The binder covered a surface where a helix, several strands and their neighboring loops meet on the target, a SnoaL-like domain-containing protein from Actinomycetes. Much of this surface was nonpolar, with charged and polar side chains around it. Nothing was tested at the bench: all structures and effects on binding were computed predictions.

Target sequence: MTEKDMKALVERMYAAAMAGDVDAVDEIFAPGFYSHPMGTTGVEAVKNAWREILARYPELRVEADQMVAEGDTVAVRASVYPRPGADGEPAALLEMMRVEDGRIAELWAASNVSLR

Starting design, a 66-residue minibinder: GILRSAIESAPGFGYDSALEALDILDYYYDKKKNGELDDDIDEEDKKFTLEEIDRIIFYIIVYLIM

Structure prediction before any mutation:
């Protein structure tokens, strides 16, 4: 899978998440997908999270500001907006995704927002 | 108060606790935006601005799926 193909997969993932397209999850994510932020294995947690988040934030926007790919991994710097017209600066999202057999197999995330 | 407790609990309990925290944050956001926060809400919880509430919502969304 080329670096271009991996970046397109990640852009497809963001678009599907914003659309609430849970049917696409099985095509985008590996069956054994592991989320480090959630501590979960499998795609059912992804589907549930997308359903619940889009029910709450139907106009959620994720803008992929920069992507870099190396080997089997894509890293993204993104801006996330929970609703239109939110005040202040958008929060930054950093994600790393390992791709395996044309699907996202593993995900790490960090943000510049803290709950401390 | 209830808002701070929800915020501090969200990262430790996985999916269900994070969704509960989002429900609490959205309630506060809506009430604060409309000037409808009850007088019996903890004074510390009343001090959160709309921007602060939105940034915490973003953090929990990232925690869940991004």
């Amino acid at each position: 899978m080329t670096e271009k193909d991996m970046k397109a997969l990640v852009e497809r993932m963001y678009a599907a998440a914003m659309a609430g397209d849970v049917d696409a999850v099985d095509e985008i994510f590996a069956p054994g997908f592991y989320s480090h932020p959630m501590g979960t294995t499998g795609v059912e947690a992804v589907k549930n999270a997308w359903r619940e988040i889009l029910a709450r934030y139907p106009e959620l926007r994720v803008e992929a500001d920069q992507m870099v790919a190396e080997g089997d991994t894509v890293a993204v710097r993104a801006s996330v907006y929970p609703r239109p017209g939110a005040d202040g600066e958008p929060a930054a999202l950093l994600e790393m995704m390992r791709v395996e057999d044309g699907r996202i197999a593993e995900l790490w995330a960090a943000s510049n927002v803290s709950l401390r | 108060g209830i808002l701070r407790s929800a915020i501090e609990s969200a990262p430790g309990f996985g999916y269900d606790s994070a969704l509960e925290a989002l429900d609490i944050l959205d309630y506060y956001y809506d009430k604060k935006k409309n000037g409808e926060l009850d007088d019996d809400i903890d004074e510390e919880d009343k001090k959160f601005t709309l921007e602060e509430i939105d940034r915490i919502i973003f953090y929990i969304i990232v925690y869940l799926i991004m």

At the start, the binder's helix 4 laid F58, Y59, I61, V62 and I65 across a patch that included target I53, Y57, V80, L93 and V113. Its helix 2 set Y15, L19 and L22 along the target helix, while binder aspartates formed salt bridges with target R56 and R83. Each variant was made from the best design so far and compared with it. Replacements always refer to the binder.

## Variant 1: D54E/L64I

D54E/L64I was flagged as probably indistinguishable from the starting design in predicted binding. Binder D54 had formed a salt bridge with target R83, which the longer glutamate only grazed. At position 64, leucine had touched target I53, and isoleucine reached M38 and A49 as well. A loss and a gain may have cancelled, or neither may have mattered much. The pair was not kept.

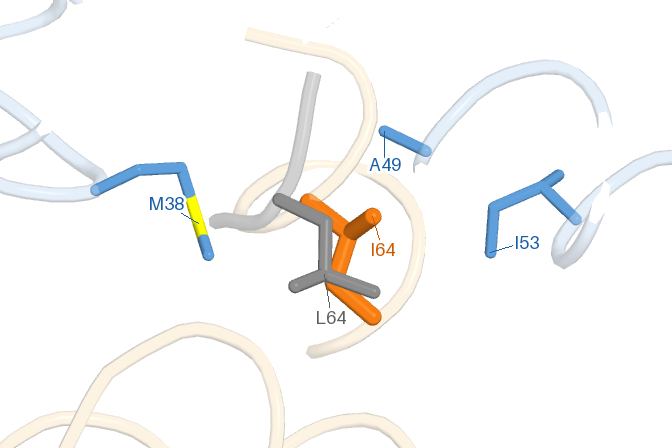
L64I beside target M38, A49 and I53, with the old side chain in gray, the new one in orange and target residues in blue. In every panel, a dashed line is a polar contact in that particular model; only those that persist from model to model count as bonds in the text.

## Variant 2: L22D/D54S

The L22D/D54S variant was predicted to bind less tightly than the starting design. Binder L22 had rested against target R56 and Y57, and binder D54 had paired with target R83. The variant could not be placed reliably, so its contacts were unknown. Putting a charge in place of a nonpolar contact could have been costly, as could losing the acid at 54, but the effects were not separated.

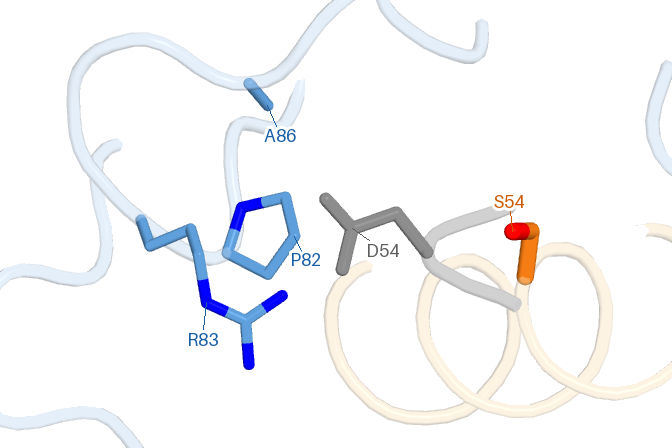
D54S with target P82, R83 and A86, the variant overlaid on the earlier design's pose.

## Variant 3: Y15S/E51Y

Against this target, Y15S/E51Y was modelled as a worse binder than the starting design. Binder Y15 had lain against target N48 and A49 and hydrogen-bonded to the N48 backbone, while binder E51 had touched target G88. No dependable arrangement emerged for the variant. Serine retains a hydroxyl but lacks tyrosine's reach and broad ring, a plausible source of the loss.

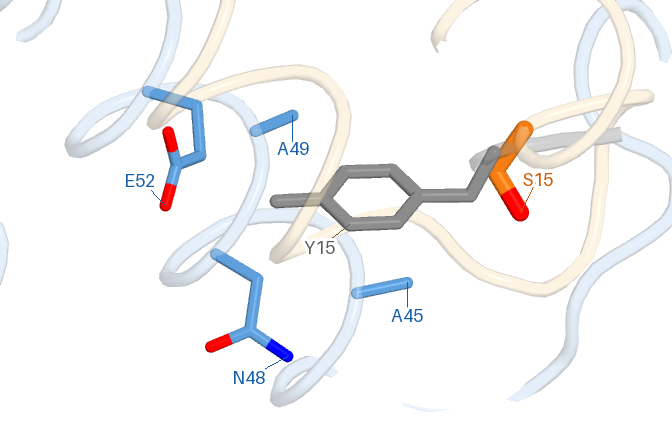
Y15S with target A45, N48, A49 and E52, the variant overlaid on the earlier design's pose.

## Variant 4: R55L

The R55L variant was no different from the starting design in computed binding. Arginine had leaned on target V113, whereas leucine only brushed target R83 and P84 as the binder shifted. Binder D26 lost its hydrogen bond to target Y57 and gained a salt bridge with target R56, among other exchanges. The arginine thus seemed dispensable, but leucine offered no advantage and was set aside.

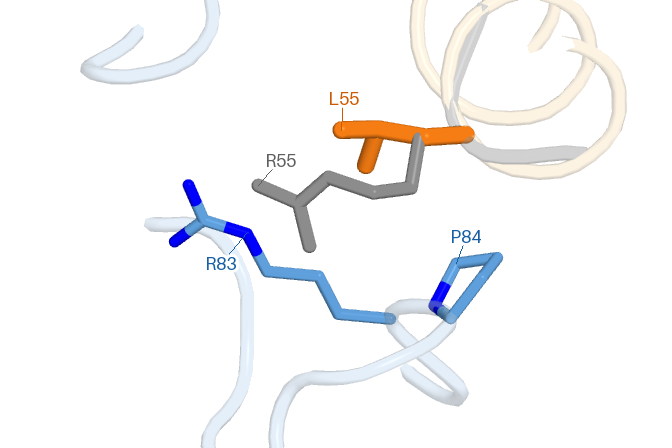
R55L near target R83 and P84, with the old binder overlaid on the new pose.

## Variant 5: I7W/I57F

Prediction flagged I7W/I57F as probably looser than the starting design. Binder I7 had contacted target L115, and binder I57 had contacted target Y57. Both replacements preserved nonpolar character while adding a large, rigid ring. Either ring might have fitted poorly, but the modelled complex was too uncertain to show which.

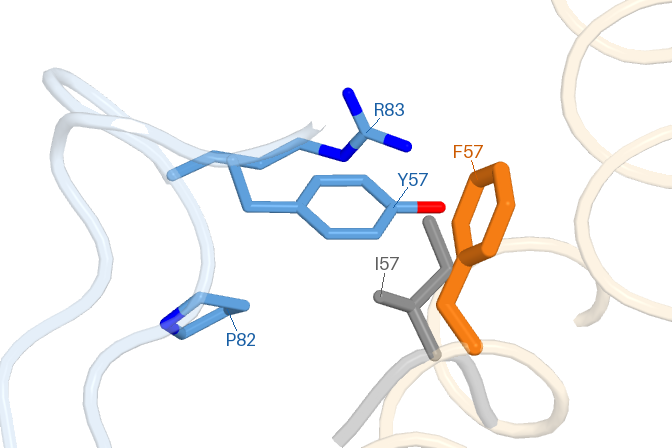
I57F with target Y57, P82 and R83.

## Variant 6: E51Y/L64P

Taken as a pair, E51Y/L64P was expected to bind about as tightly as the starting design, and it was not retained. Tyrosine touched target G88 just as glutamate had. Proline gave up leucine's contact with target I53 and only skimmed target M38. Proline usually disrupts a helix, but so near the chain's end it may have had little to disturb. The tolerance of E51Y here also pointed to Y15S as the likelier problem in variant 3.

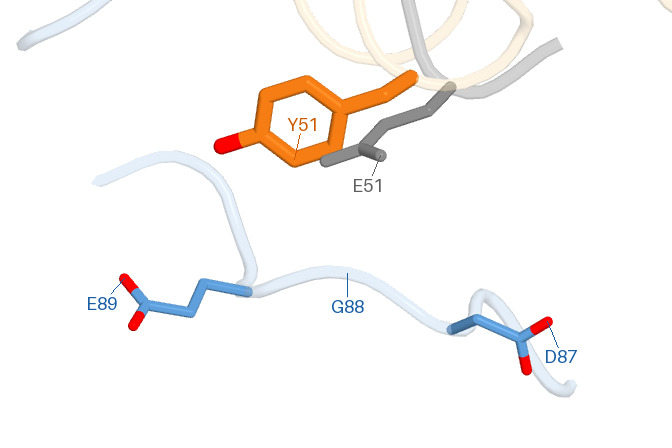
E51Y beside target D87, G88 and E89.

## Variant 7: Y59F

For this target, Y59F was predicted to be as good a binder as the starting design. Both rings lay against target V113 and L115, suggesting that the contact depended on the ring and had little need of the hydroxyl. Tyrosine stayed in place.

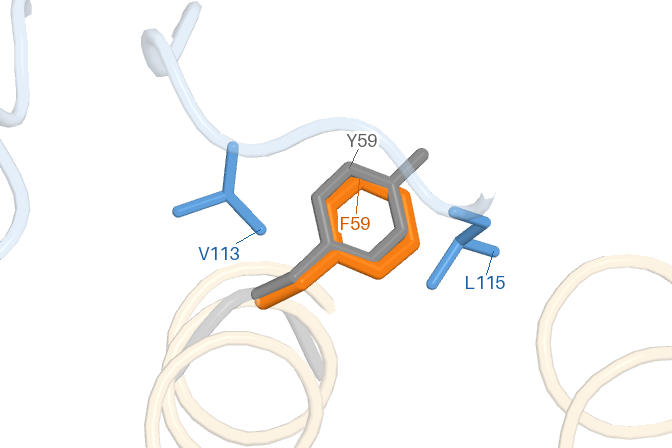
Y59F beside target V113 and L115.

## Variant 8: Y29D/M66I

The Y29D/M66I variant was computed to be a weaker binder than the starting design. Binder Y29 had rested on target R83, and binder M66 had reached target V62. The variant's position on the target was unresolved. Aspartate might attract an arginine but cannot supply a ring's flat face, and branched isoleucine lacks methionine's flexible reach, so either replacement could have been responsible.

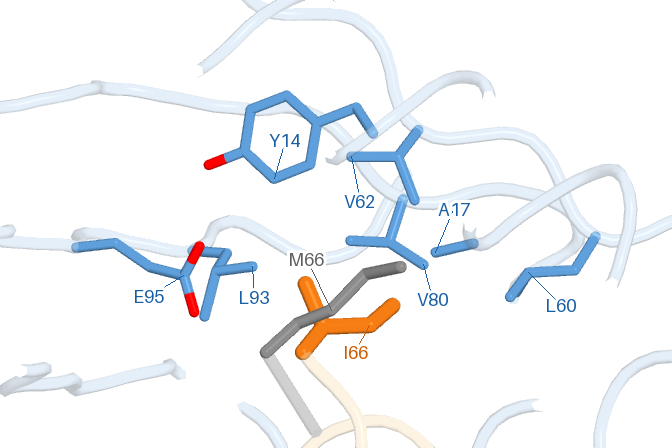
M66I with target Y14, A17, L60, V62, V80, L93 and E95.

## Variant 9: L22P

L22P was flagged in prediction as probably looser than the starting design. Leucine had met target R56 and Y57 from within helix 2, and with proline there no trustworthy complex was obtained. Proline lacks the backbone hydrogen needed for helical hydrogen bonding. Unlike the nearly terminal proline of variant 6, this one may have distorted a binding helix while also removing a useful side chain.

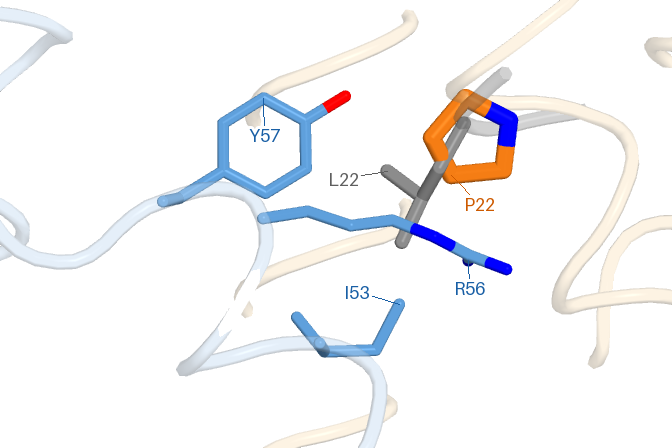
L22P with target I53, R56 and Y57.

## Variant 10: Y15Q/R55W

Taken together, Y15Q/R55W was expected to bind less tightly than the starting design. Binder Y15 had engaged target N48 and A49, and binder R55 had touched target V113, but the new contacts could not be established. This second setback without Y15 hinted that a polar side chain could not stand in for its ring, although the bulky tryptophan might also have interfered.

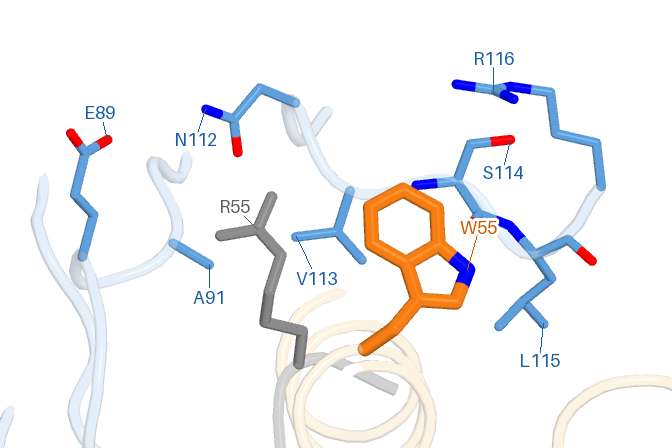
R55W with target E89, A91, N112, V113, S114, L115 and R116, the variant overlaid on the earlier design's pose.

## Variant 11: L22N/R55S

Toward the target, L22N/R55S was a worse predicted binder than the starting design. It removed the leucine beside target R56 and Y57 and the arginine beside target V113, leaving no clear binding geometry. Position 55 had tolerated leucine, whereas every variant lacking L22 had fallen behind. L22N was therefore the stronger suspect, though serine at 55 was not cleared.

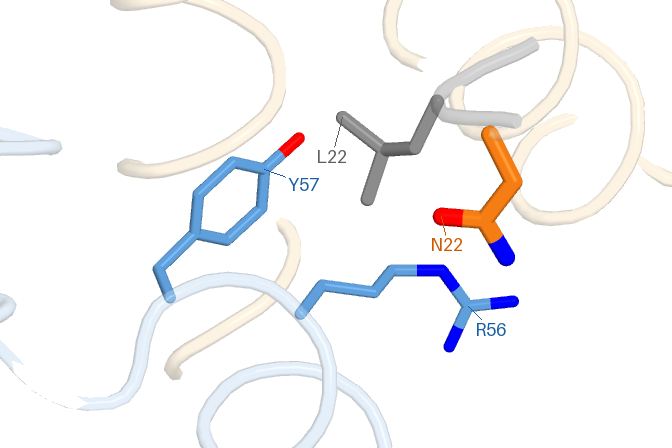
L22N with target R56 and Y57, the variant overlaid on the earlier design's pose.

## Variant 12: P11Y/D54G

The P11Y/D54G variant was modelled as a weaker binder than the starting design. Binder P11 had touched target L115 from a loop, and binder D54 had paired with target R83. Where the new residues sat remained uncertain. Removing proline frees a loop and introducing glycine tends to loosen a helix, so either may have left the binder less ready to adopt its bound shape.

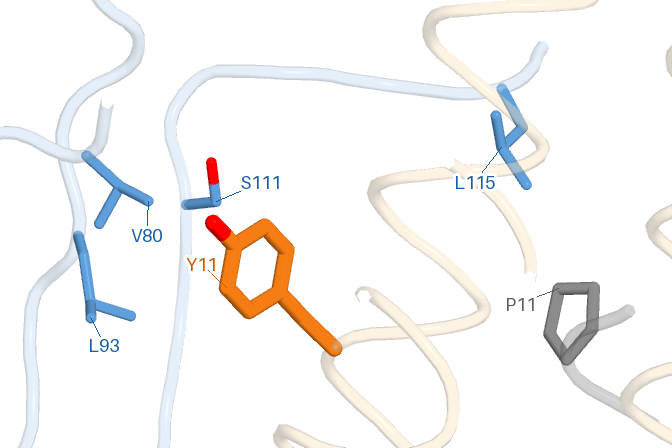
P11Y with target V80, L93, S111 and L115, the variant overlaid on the earlier design's pose.

## Variant 13: I57R/L64H

Prediction flagged I57R/L64H as probably far tighter than the starting design. Binder I57 and L64 had rested against target Y57 and I53, respectively. The new arginine only grazed target Y57, and the histidine lightly touched target P37 and M38. The binder also shifted: its Y15 met target T40 and exchanged a hydrogen bond to the target N48 backbone for bonds to the N48 side chain and A45 backbone. Binder L22 lost contact with target Y57.

The new side chains' own contacts did not explain so large a gain. More polar residues at these positions may have let the binder settle more favorably, but neither could be credited separately. Both were carried forward in the best design so far.

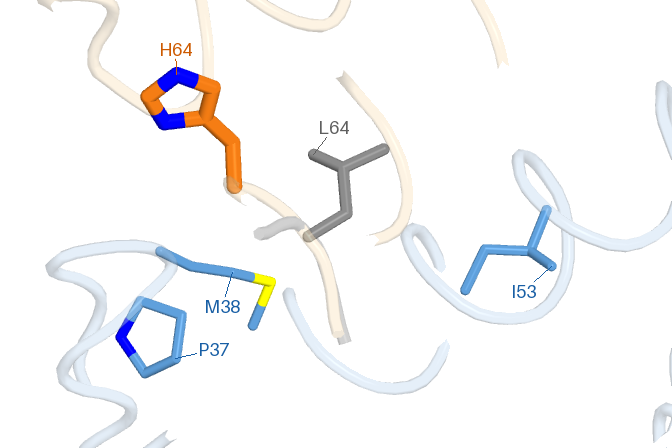
L64H with target P37, M38 and I53.

## Variant 14: G14N/I65L

The G14N/I65L variant was expected to bind more tightly than the best design so far. Neither glycine nor asparagine at loop position 14 made a lasting target contact. At 65, leucine preserved isoleucine's contact with target I53 but traded target A49 for M38, while binder Y15 moved from target A49 toward A45. Leucine's different branching may have suited this patch, or asparagine may have steadied the loop. Both replacements were kept.

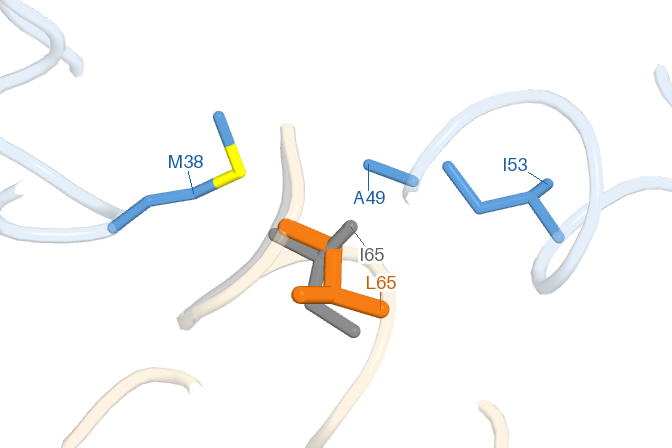
I65L with target M38, A49 and I53.

## Variant 15: D54E/F58L

Against the target, D54E/F58L was computed to be a worse binder than the best design so far. Binder F58 had nestled among target Y57, V80, P82, R83, P84, A91 and V113, with a backbone hydrogen bond to Y57. Leucine retained only the packing against Y57 and P82. At 54, glutamate gained a salt bridge with target R83 but lost aspartate's side-chain hydrogen bond to target Y57 and its packing against Y57 and P84. An underfilled pocket around position 58 was a likely cause, though the glutamate could have contributed.

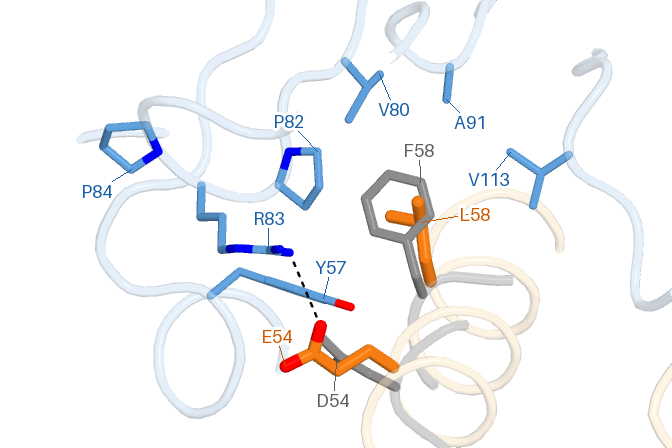
F58L and D54E with target Y57, V80, P82, R83, P84, A91 and V113.

## Variant 16: R57F

The R57F variant was a weaker predicted binder than the best design so far. Arginine had scarcely touched target Y57, whereas phenylalanine pressed against target R56. That target arginine gained a salt bridge with binder D54 but lost its salt bridge with binder D23 and its contact with binder L22. The ring may have drawn target R56 away from helix 2, so that a new contact came at the expense of existing ones. Binder R57 stayed.

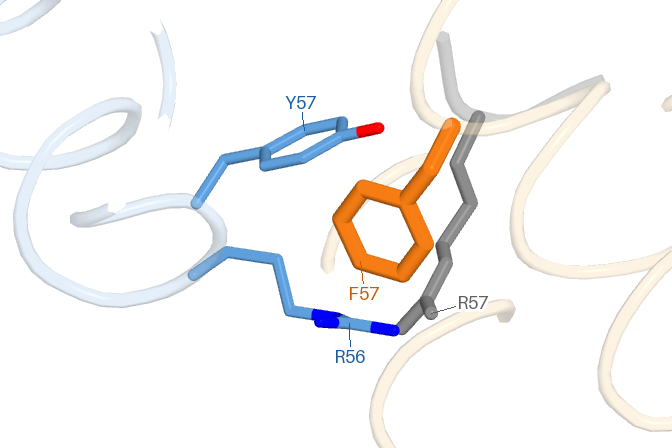
R57F beside target R56 and Y57.

## Variant 17: Y63N

Y63N was flagged as probably tighter in predicted binding than the best design so far. Tyrosine had leaned on target V113, while asparagine hydrogen-bonded to target S111 and the V113 backbone. Elsewhere, binder Y15 gained a backbone-to-backbone hydrogen bond with target M38, and binder E51 and I61 lost contacts with target G85 and R56, respectively. A short amide can both donate and accept hydrogen bonds, which apparently suited this spot better than a large ring. The replacement was kept.

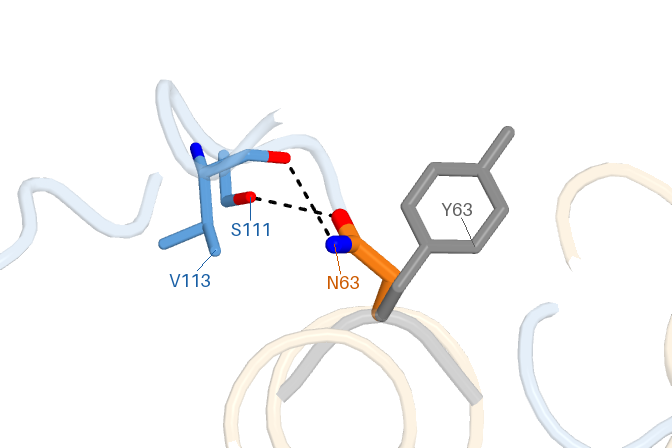
Y63N beside target S111 and V113.

## The overall best design and its interface

Variant 17 was the best overall, combining G14N/I57R/Y63N/L64H/I65L. It ranked far above the start in predicted binding, and its interface was modelled with confidence.

Final sequence: GILRSAIESAPGFNYDSALEALDILDYYYDKKKNGELDDDIDEEDKKFTLEEIDRIRFYIIVNHLM

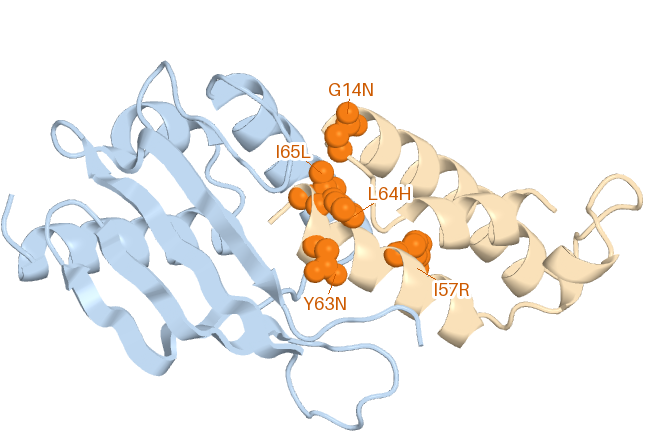
The whole final complex, with the target in pale blue, the binder in pale orange and side chains that differ from the start as orange spheres.

The predictions favored a nonpolar core on binder helix 4. A large aromatic at 58 filled the pocket around target Y57, V80 and P82, and aliphatic residues at 61, 62 and 65 covered target M38, I53 and V113. Either tyrosine or phenylalanine served at 59. Around that core, they favored more polar side chains: a short amide at 63 for target S111 and the V113 backbone, and arginine at 57 together with histidine at 64.

On binder helix 2, the favored design retained tyrosine at 15 for both packing and hydrogen bonding, with leucine at 22 and acids at 23 and 26 around target R56. The predictions argued most directly against proline at binder position 22 and phenylalanine at 57. With less certainty, because those replacements came in pairs, they also disfavored polar residues at 22, losing the ring at 15 and shrinking the side chain at 58.